# Editing a nanobody against a DUF2835 domain-containing protein

Target, a DUF2835 domain-containing protein from Gammaproteobacteria: MNEIIVDLRISSDEYLKLYQGVARVVSVRARDGRRVQFPASILQPWVSREGIRGCFRIRFNDAGKLQDIQRLG

Starting nanobody, numbered sequentially along the chain: QVKLEESGGGSVQAGGSLRLSCAASGHTSSNYEMGWFRQVPGKEREGVARILVVLGLKWYADSVRDRFTISQDNAKNTVYLQMNSLKLEDTAIYYCTLVDYGGILDPSIITVWGQGTQVTVSS

Computed backbone of the complex, before any changes:
Amino acid sequence: MNEIIVDLRISSDEYLKLYQGVARVVSVRARDGRRVQFPASILQPWVSREGIRGCFRIRFNDAGKLQDIQRLG
Amino acid sequence: QVKLEESGGGSVQAGGSLRLSCAASGHTSSNYEMGWFRQVPGKEREGVARILVVLGLKWYADSVRDRFTISQDNAKNTVYLQMNSLKLEDTAIYYCTLVDYGGILDPSIITVWGQGTQVTVSS
Repeated sequence: MNEIIVDLRISSDEYLKLYQGVARVVSVRARDGRRVQFPASILQPWVSREGIRGCFRIRFNDAGKLQDIQRLG
Repeated sequence: QVKLEESGGGSVQAGGSLRLSCAASGHTSSNYEMGWFRQVPGKEREGVARILVVLGLKWYADSVRDRFTISQDNAKNTVYLQMNSLKLEDTAIYYCTLVDYGGILDPSIITVWGQGTQVTVSS
């Protein structure tokens, strides 16, 4: 089981523009320095009027299959 | 190559219901999302509903949220859009879409569009 930790600060305007596209990809640098990409859909439980803000742990298997996402703070 | 097979469109009176189907065949990664966009001639396409299949996460446009339901049948690699309480403004061409996001560290983004299915709502 693999994991990455990302810190996100996505404004509500940025999130709206992202959801207008067909492919809705979040691309960020994780805390360990790796560049990661994942579907914006996994962040939906944490969307607020202020957008998305927080520290998140994303888990995936060796084949790259998403397993879960959890807000850490 | 992924292919999408769409069905279920047609004409219905306002207040009625229709169910769209979209079956995917071919090779995908585990991290893919299926759903529908719609387009009224002369306007831009807009997202209607989507489901990230690997986690079962659903999204709906505000205009359809309480009237449309997206669901999946993983055994058939098929998603469905149940459209209830249809309104005149729902008239559009509905396009099934599939987005394959690939792996988290090595993404290979592939987008597939269906041919489109006409939905016409009349008074």

All structures and binding outcomes here were predicted by computation, and none was measured experimentally.

## Trial 1: Leu57Asn and Leu105Tyr

Leu57Asn and Leu105Tyr together were predicted to leave the nanobody better able to bind. In CDR2, Leu57 had rested against target Ile42, whereas asparagine lay against target Ser41 and hydrogen-bonded to its backbone. In CDR3, Tyr105 kept the leucine's contacts with target Arg34 and Phe60, reached Val36 and added a hydrogen bond to Arg34. Next door, the backbone of binder Asp106 gained a bond to target Gln37.

Either edit could have supplied the benefit, and both were carried forward in the current lead.

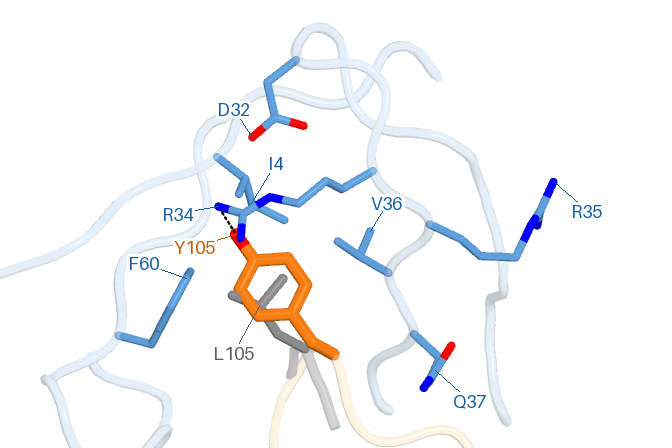
Leu105Tyr, with the old side chain in gray, the new one in orange, and target residues including Arg34, Val36 and Phe60 in blue. These views use one predicted model apiece and draw its polar contacts as dashes; only those that persist from model to model count as bonds in the text.

## Trial 2: Tyr105Gly

Once Tyr105Gly was made, the modelled interaction was severely undermined. Glycine gave up target Arg34 and Val36 and only grazed Phe60, while binder Ile104 and Asp106 lost their backbone hydrogen bonds to target Gln37. The tyrosine had probably both covered this surface and steadied the loop against the target strand.

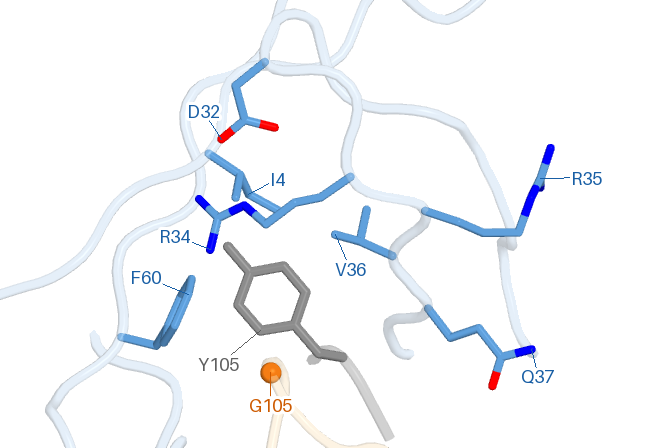
Tyr105Gly beside target Arg34, Val36, Gln37 and Phe60.

## Trial 3: Tyr101Phe

The Tyr101Phe variant's predicted affinity was lower than the current lead's. This CDR3 ring still sat against target Val25 and Pro39, but without its hydroxyl the hydrogen bond to the backbone of target Arg24 was gone. So small a chemical change suggested that the bond itself was useful.

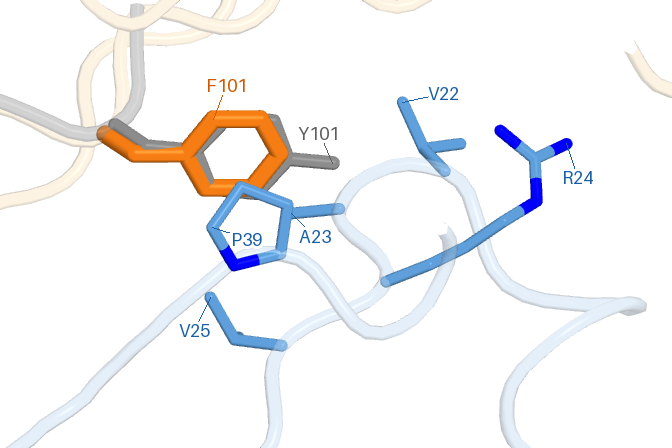
Tyr101Phe with target Arg24, Val25 and Pro39.

## Trial 4: Tyr101Leu

As for Tyr101Leu, the nanobody ended up binding far worse in the prediction. Like phenylalanine, leucine touched target Val25 and Pro39 but could not bond to Arg24. Binder Val99 also lost contact with target Val22. The heavier penalty suggested that leucine fitted this site less well than a flat ring.

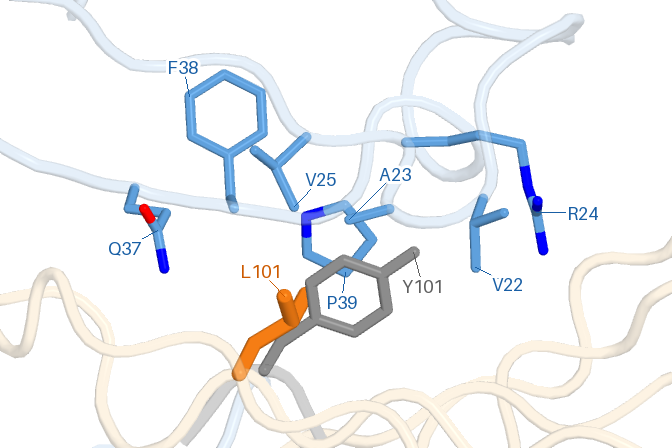
Tyr101Leu among target Val22, Arg24, Val25 and Pro39.

## Trial 5: Thr111Ile

Carrying Thr111Ile, the nanobody was expected to attach more firmly. Both residues, late in CDR3, leaned on target Val22, so no new partner accounted for the gain. Isoleucine keeps threonine's branched shape while replacing the hydroxyl with hydrocarbon, which plausibly made it a better neighbor for valine. The edit joined Asn57 and Tyr105 in the current lead.

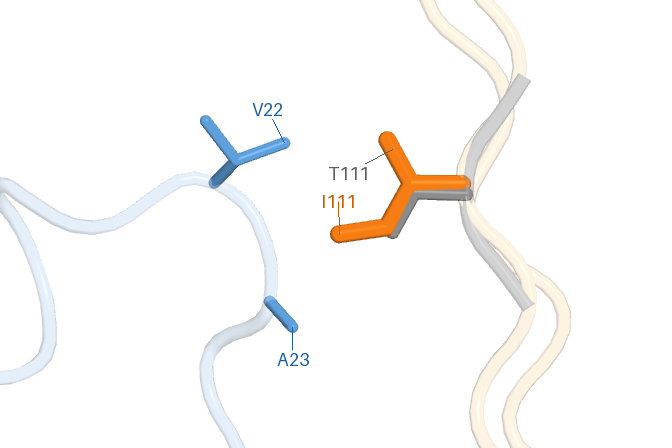
Thr111Ile next to target Val22 and Ala23.

## Trial 6: Ile104Phe and Tyr105Trp

Ile104Phe with Tyr105Trp was predicted to leave the nanobody much less able to bind. In CDR3, Ile104 had nestled among target Val36, Phe60 and Leu66, its backbone bonded to that of Gln37. Phenylalanine reached target Ile4, Phe38 and Ile58, while tryptophan retained the tyrosine's packing without its hydrogen bond to target Arg34.

Binder residues 104, 106 and 107 all lost their backbone bonds to target Gln37. The larger rings may have levered the loop off the strand, although this trial could not apportion the blame.

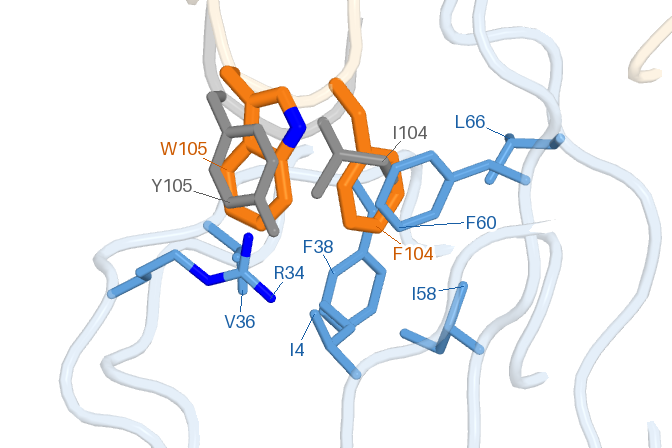
Ile104Phe and Tyr105Trp with target Ile4, Arg34, Val36, Phe38 and Phe60.

## Trial 7: Ile109Val

With Ile109Val in place, the computed interaction was essentially preserved. This CDR3 isoleucine had only brushed target Ala23 and Gln37, and valine made similarly faint contact with those residues and Val25. There was apparently little packing to lose by trimming a methyl group. The current lead kept isoleucine.

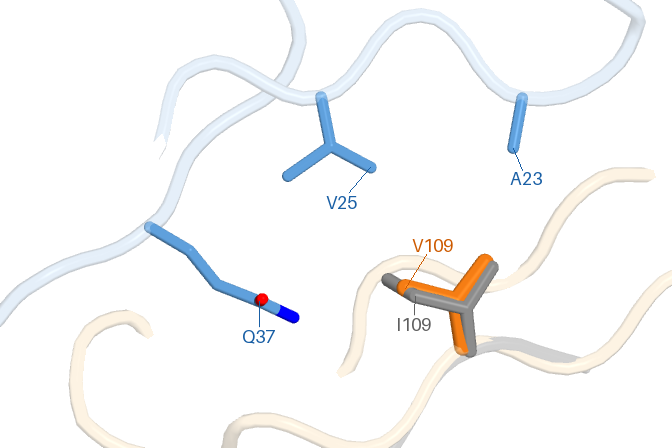
Ile109Val near target Ala23, Val25 and Gln37.

## Trial 8: Leu55Pro and Tyr101Arg

For Leu55Pro combined with Tyr101Arg, predicted affinity was far below the current lead's. Leu55 in CDR2 had touched target Leu66 and Gln67, and binder Tyr101 had engaged target Arg24, Val25 and Pro39. The variant could not be placed reliably on the target, leaving no new contacts to interpret. Proline may have distorted CDR2, arginine may have been repelled by target Arg24, or both.

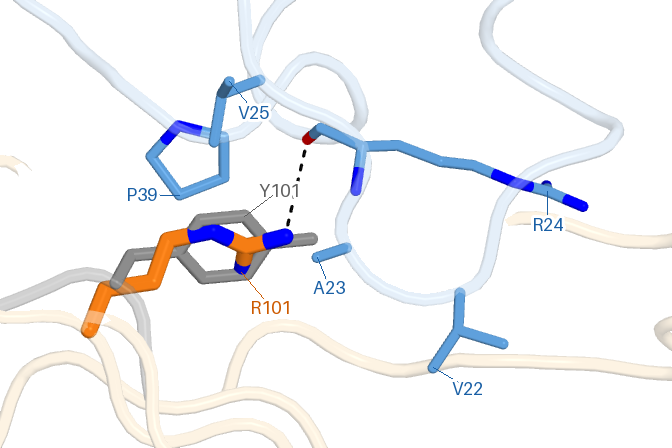
Tyr101Arg with target Arg24, Val25 and Pro39.

## Trial 9: Asn57Pro and Trp59Ile

With Asn57Pro and Trp59Ile, both in CDR2, modelled binding ended up far worse. Proline stayed against target Ser41 but could not donate a hydrogen bond to its backbone. Isoleucine kept the tryptophan's contact with target Tyr19 and also touched Ser41, though with a smaller surface to offer. Between the edits, binder Lys58 lost its backbone bond to target Gln44, suggesting that one or both had shifted this segment.

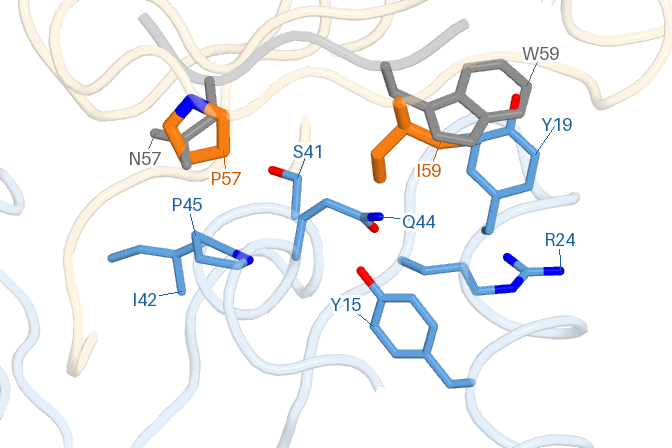
Asn57Pro and Trp59Ile beside target Tyr19, Ser41 and Gln44.

## Trial 10: Tyr105Arg

Carrying Tyr105Arg, the nanobody was expected to hold the target less firmly. Arginine retained contact with target Phe60 but lost Val36 and Arg34, whose positive charge may have pushed it away. The backbone bonds from binder Asp106 and Pro107 to target Gln37 also disappeared. A long side chain alone did not seem to replace tyrosine.

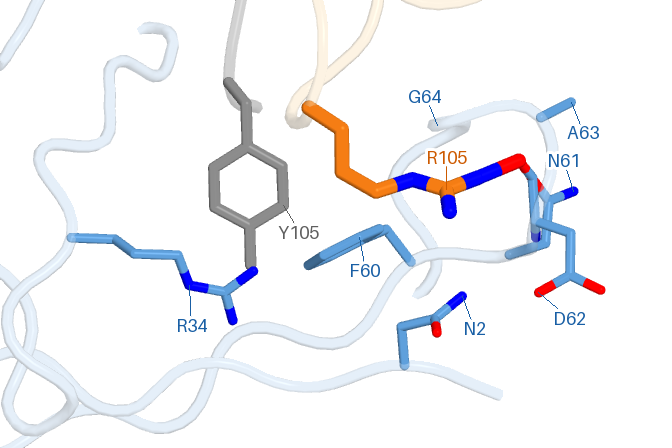
Tyr105Arg with target Arg34, Phe60 and Asp62.

## Trial 11: Ile109Glu

Ile109Glu was predicted to leave the nanobody far less able to bind. Glutamate made fuller contact with target Ala23 and Val25 than isoleucine had, but those nonpolar side chains offer nothing to a carboxylate. Binder Asp106 and Pro107 again lost their backbone bonds to target Gln37. A position that had tolerated valine thus seemed sensitive to charge, perhaps because partly burying it disturbed the loop.

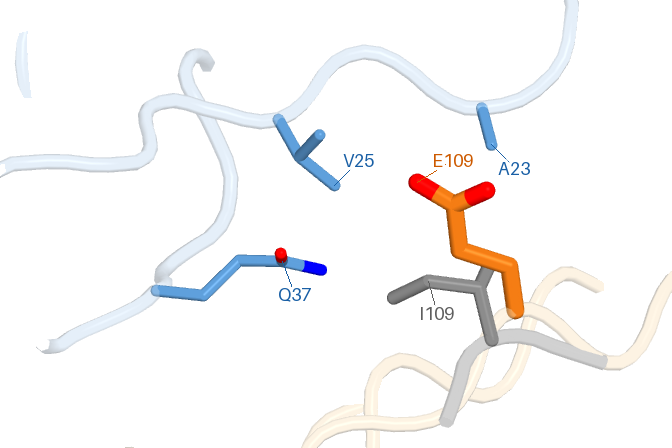
Ile109Glu alongside target Ala23, Val25 and Gln37.

## Trial 12: Ile104Phe

Once Ile104Phe was made on its own, the modelled interaction was greatly weakened. The ring exchanged target Val36 for Ile4, Phe38 and Ile58. Its own backbone bond to target Gln37 survived, but those from binder Asp106 and Pro107 did not, as though the added bulk had displaced the following stretch of loop. Phenylalanine therefore sufficed for a large predicted loss, leaving the effect of Tyr105Trp in trial 6 unresolved.

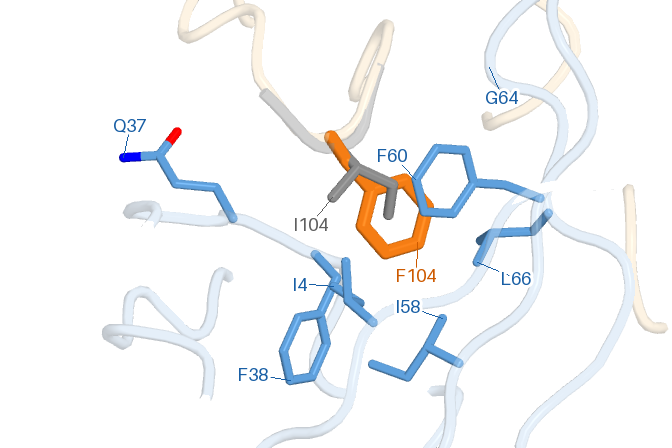
Ile104Phe among target Ile4, Phe38, Ile58, Phe60 and Leu66.

## Trial 13: Asn31Met

The computed affinity of the Asn31Met variant fell far below the current lead's. Asn31 in CDR1 had hydrogen-bonded to the backbone of target Gly64 and Leu66. Methionine still touched target Leu66 and reached Pro39, but had no side-chain amide to make those bonds. The extra nonpolar contact was apparently poor compensation for a polar anchor.

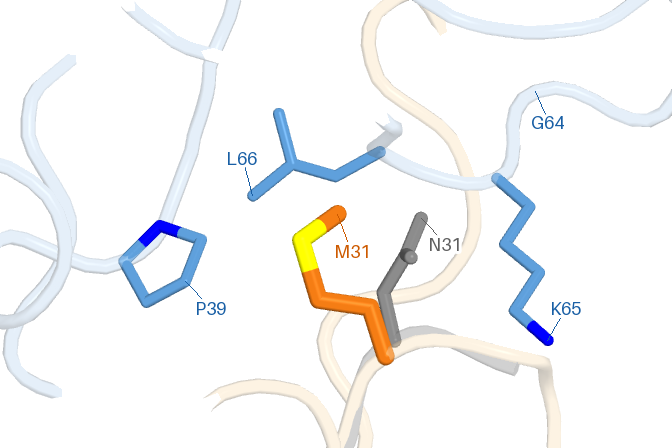
Asn31Met with target Pro39, Gly64, Lys65 and Leu66.

## Trial 14: Tyr101Asp

As for Tyr101Asp, predicted binding came out far worse, and no trustworthy bound arrangement emerged. An acid might have looked attractive near target Arg24, but the tyrosine's hydrogen bond had been to that residue's backbone. Aspartate was probably too short to reproduce it and too polar to cover target Val25 and Pro39.

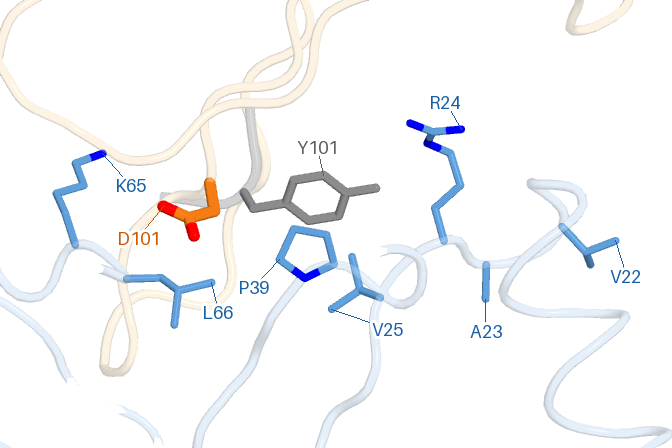
Tyr101Asp shown with target Arg24, Val25 and Pro39.

## Trial 15: Arg50Lys and Ile104Leu

Carrying Arg50Lys and Ile104Leu, the nanobody was expected to attach much less firmly. Arg50 in CDR2 had bonded to the backbone of target Gly21 and Val22 and lain against Arg24 despite their like charges. Lysine bonded to the target backbone at Tyr19 and Gly21 instead, and binder Tyr101 lost its hold on target Arg24.

Binder Leu104 kept the backbone pairing with target Gln37 but traded Val36 for Ile4. These conservative edits thus rearranged separate patches, and either could have caused the loss.

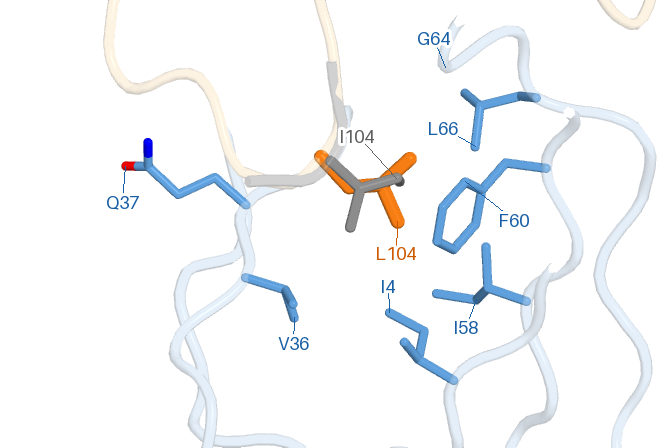
Ile104Leu amid target Ile4, Val36, Gln37, Phe60 and Leu66.

## Trial 16: Asp106Phe

Asp106Phe was predicted to leave the nanobody less able to bind. This CDR3 aspartate had engaged target Gln37 through its own backbone, so its side chain might have looked dispensable. Yet phenylalanine found no lasting partner on the target, and binder Pro107 also lost its bond to Gln37. Aspartate may have favored the loop shape that presented those backbone groups.

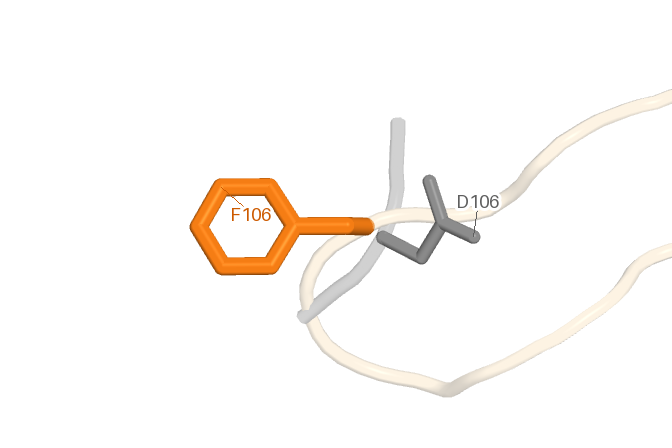
Asp106Phe, with no target residue near enough to be drawn.

## Trial 17: Ile104Val

After Ile104Val, the modelled interaction remained about as strong as the current lead's. Valine no longer reached target Leu66, but kept Val36, Phe60 and the backbone pairing with Gln37. Both phenylalanine and leucine had lost target Val36, so a compact side chain branched at the beta carbon seemed the best fit. Isoleucine stayed in the current lead.

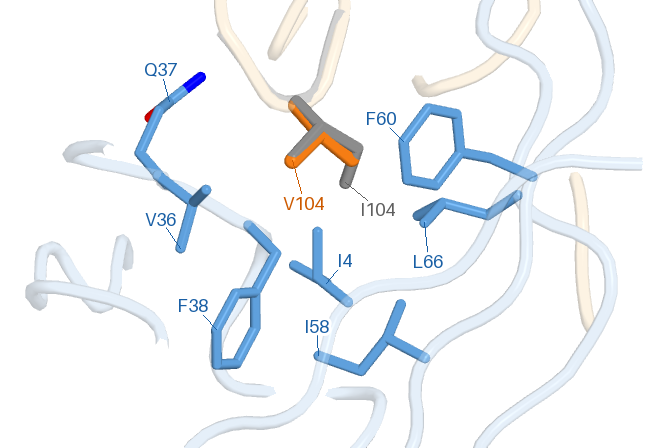
Ile104Val with target Val36, Gln37, Phe60 and Leu66.

## Trial 18: Tyr101Thr and Pro107Ser

The variant with Tyr101Thr and Pro107Ser had a lower predicted affinity than the current lead. Threonine kept target Val25 but lost Arg24 and Pro39, while serine only skimmed target Gln37, giving up the proline's backbone bond. New backbone bonds to Gln37 came from binder Thr101 and Ser108. That rearrangement may have cushioned the loss of tyrosine, though the effects of the edits could not be separated.

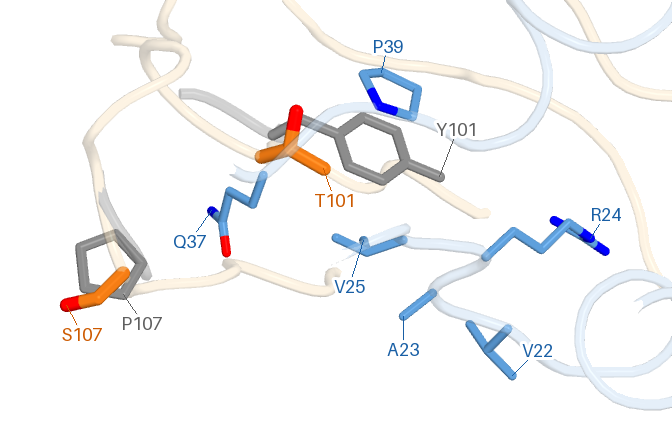
Tyr101Thr and Pro107Ser near target Arg24, Val25, Gln37 and Pro39.

## Trial 19: Val54Trp

With Val54Trp, the nanobody ended up binding worse in the prediction. This CDR2 valine had fitted against target Lys65 and Leu66, whereas tryptophan touched only Lys65. Binder Ile104 also lost target Leu66, while gaining Ile4. The indole was probably too bulky to preserve the close fit there, and the edit was not kept.

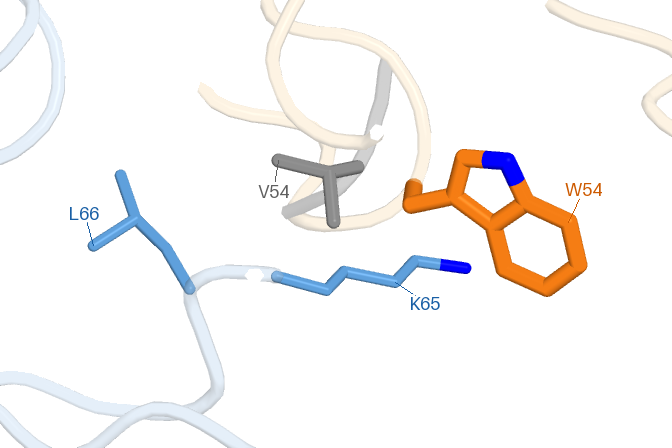
Val54Trp beside target Lys65 and Leu66.

## The final design: Leu57Asn, Leu105Tyr and Thr111Ile

The best design overall was the one reached in trial 5. It had a confidently modelled interface and was predicted to bind far better than the starting nanobody.

Final sequence: QVKLEESGGGSVQAGGSLRLSCAASGHTSSNYEMGWFRQVPGKEREGVARILVVLGNKWYADSVRDRFTISQDNAKNTVYLQMNSLKLEDTAIYYCTLVDYGGIYDPSIIIVWGQGTQVTVSS

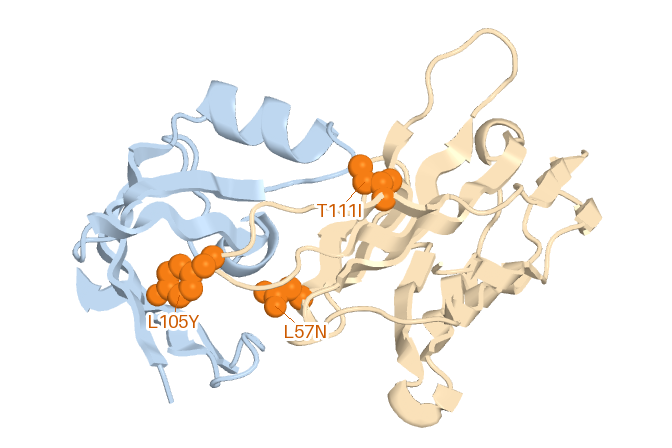
The whole final complex, with the target in pale blue, the binder in pale orange, and the Leu57Asn, Leu105Tyr and Thr111Ile side chains as orange spheres.

## What this target wants from a binder

The predictions favored a CDR3 whose backbone bonded to target Gln37, with isoleucine or valine at binder position 104 against target Val36 and Phe60, and aspartate retained at binder position 106. Tyrosine did best at binder positions 101 and 105, combining ring packing with hydrogen bonds to target Arg24 and Arg34, respectively. Around target Val22, nonpolar company was preferred, with binder Ile111 joining Phe37, Val99 and Trp113.

In the other loops, the favored design offered polar side chains to the target's backbone. The evidence was clearest for binder Asn31, since Arg50 and Asn57 were only ever changed alongside other residues. The same caution applied to the packing from binder Leu55 and Trp59.

The predictions disfavored large aromatics at binder positions 54, 104 and 106, charged replacements at 101, 105 and 109, glycine at 105, and loss of the hydrogen-bonding groups at 31 and 101. Touching more of the target generally did not pay when it cost the hydrogen bonds that appeared to hold the loops in place.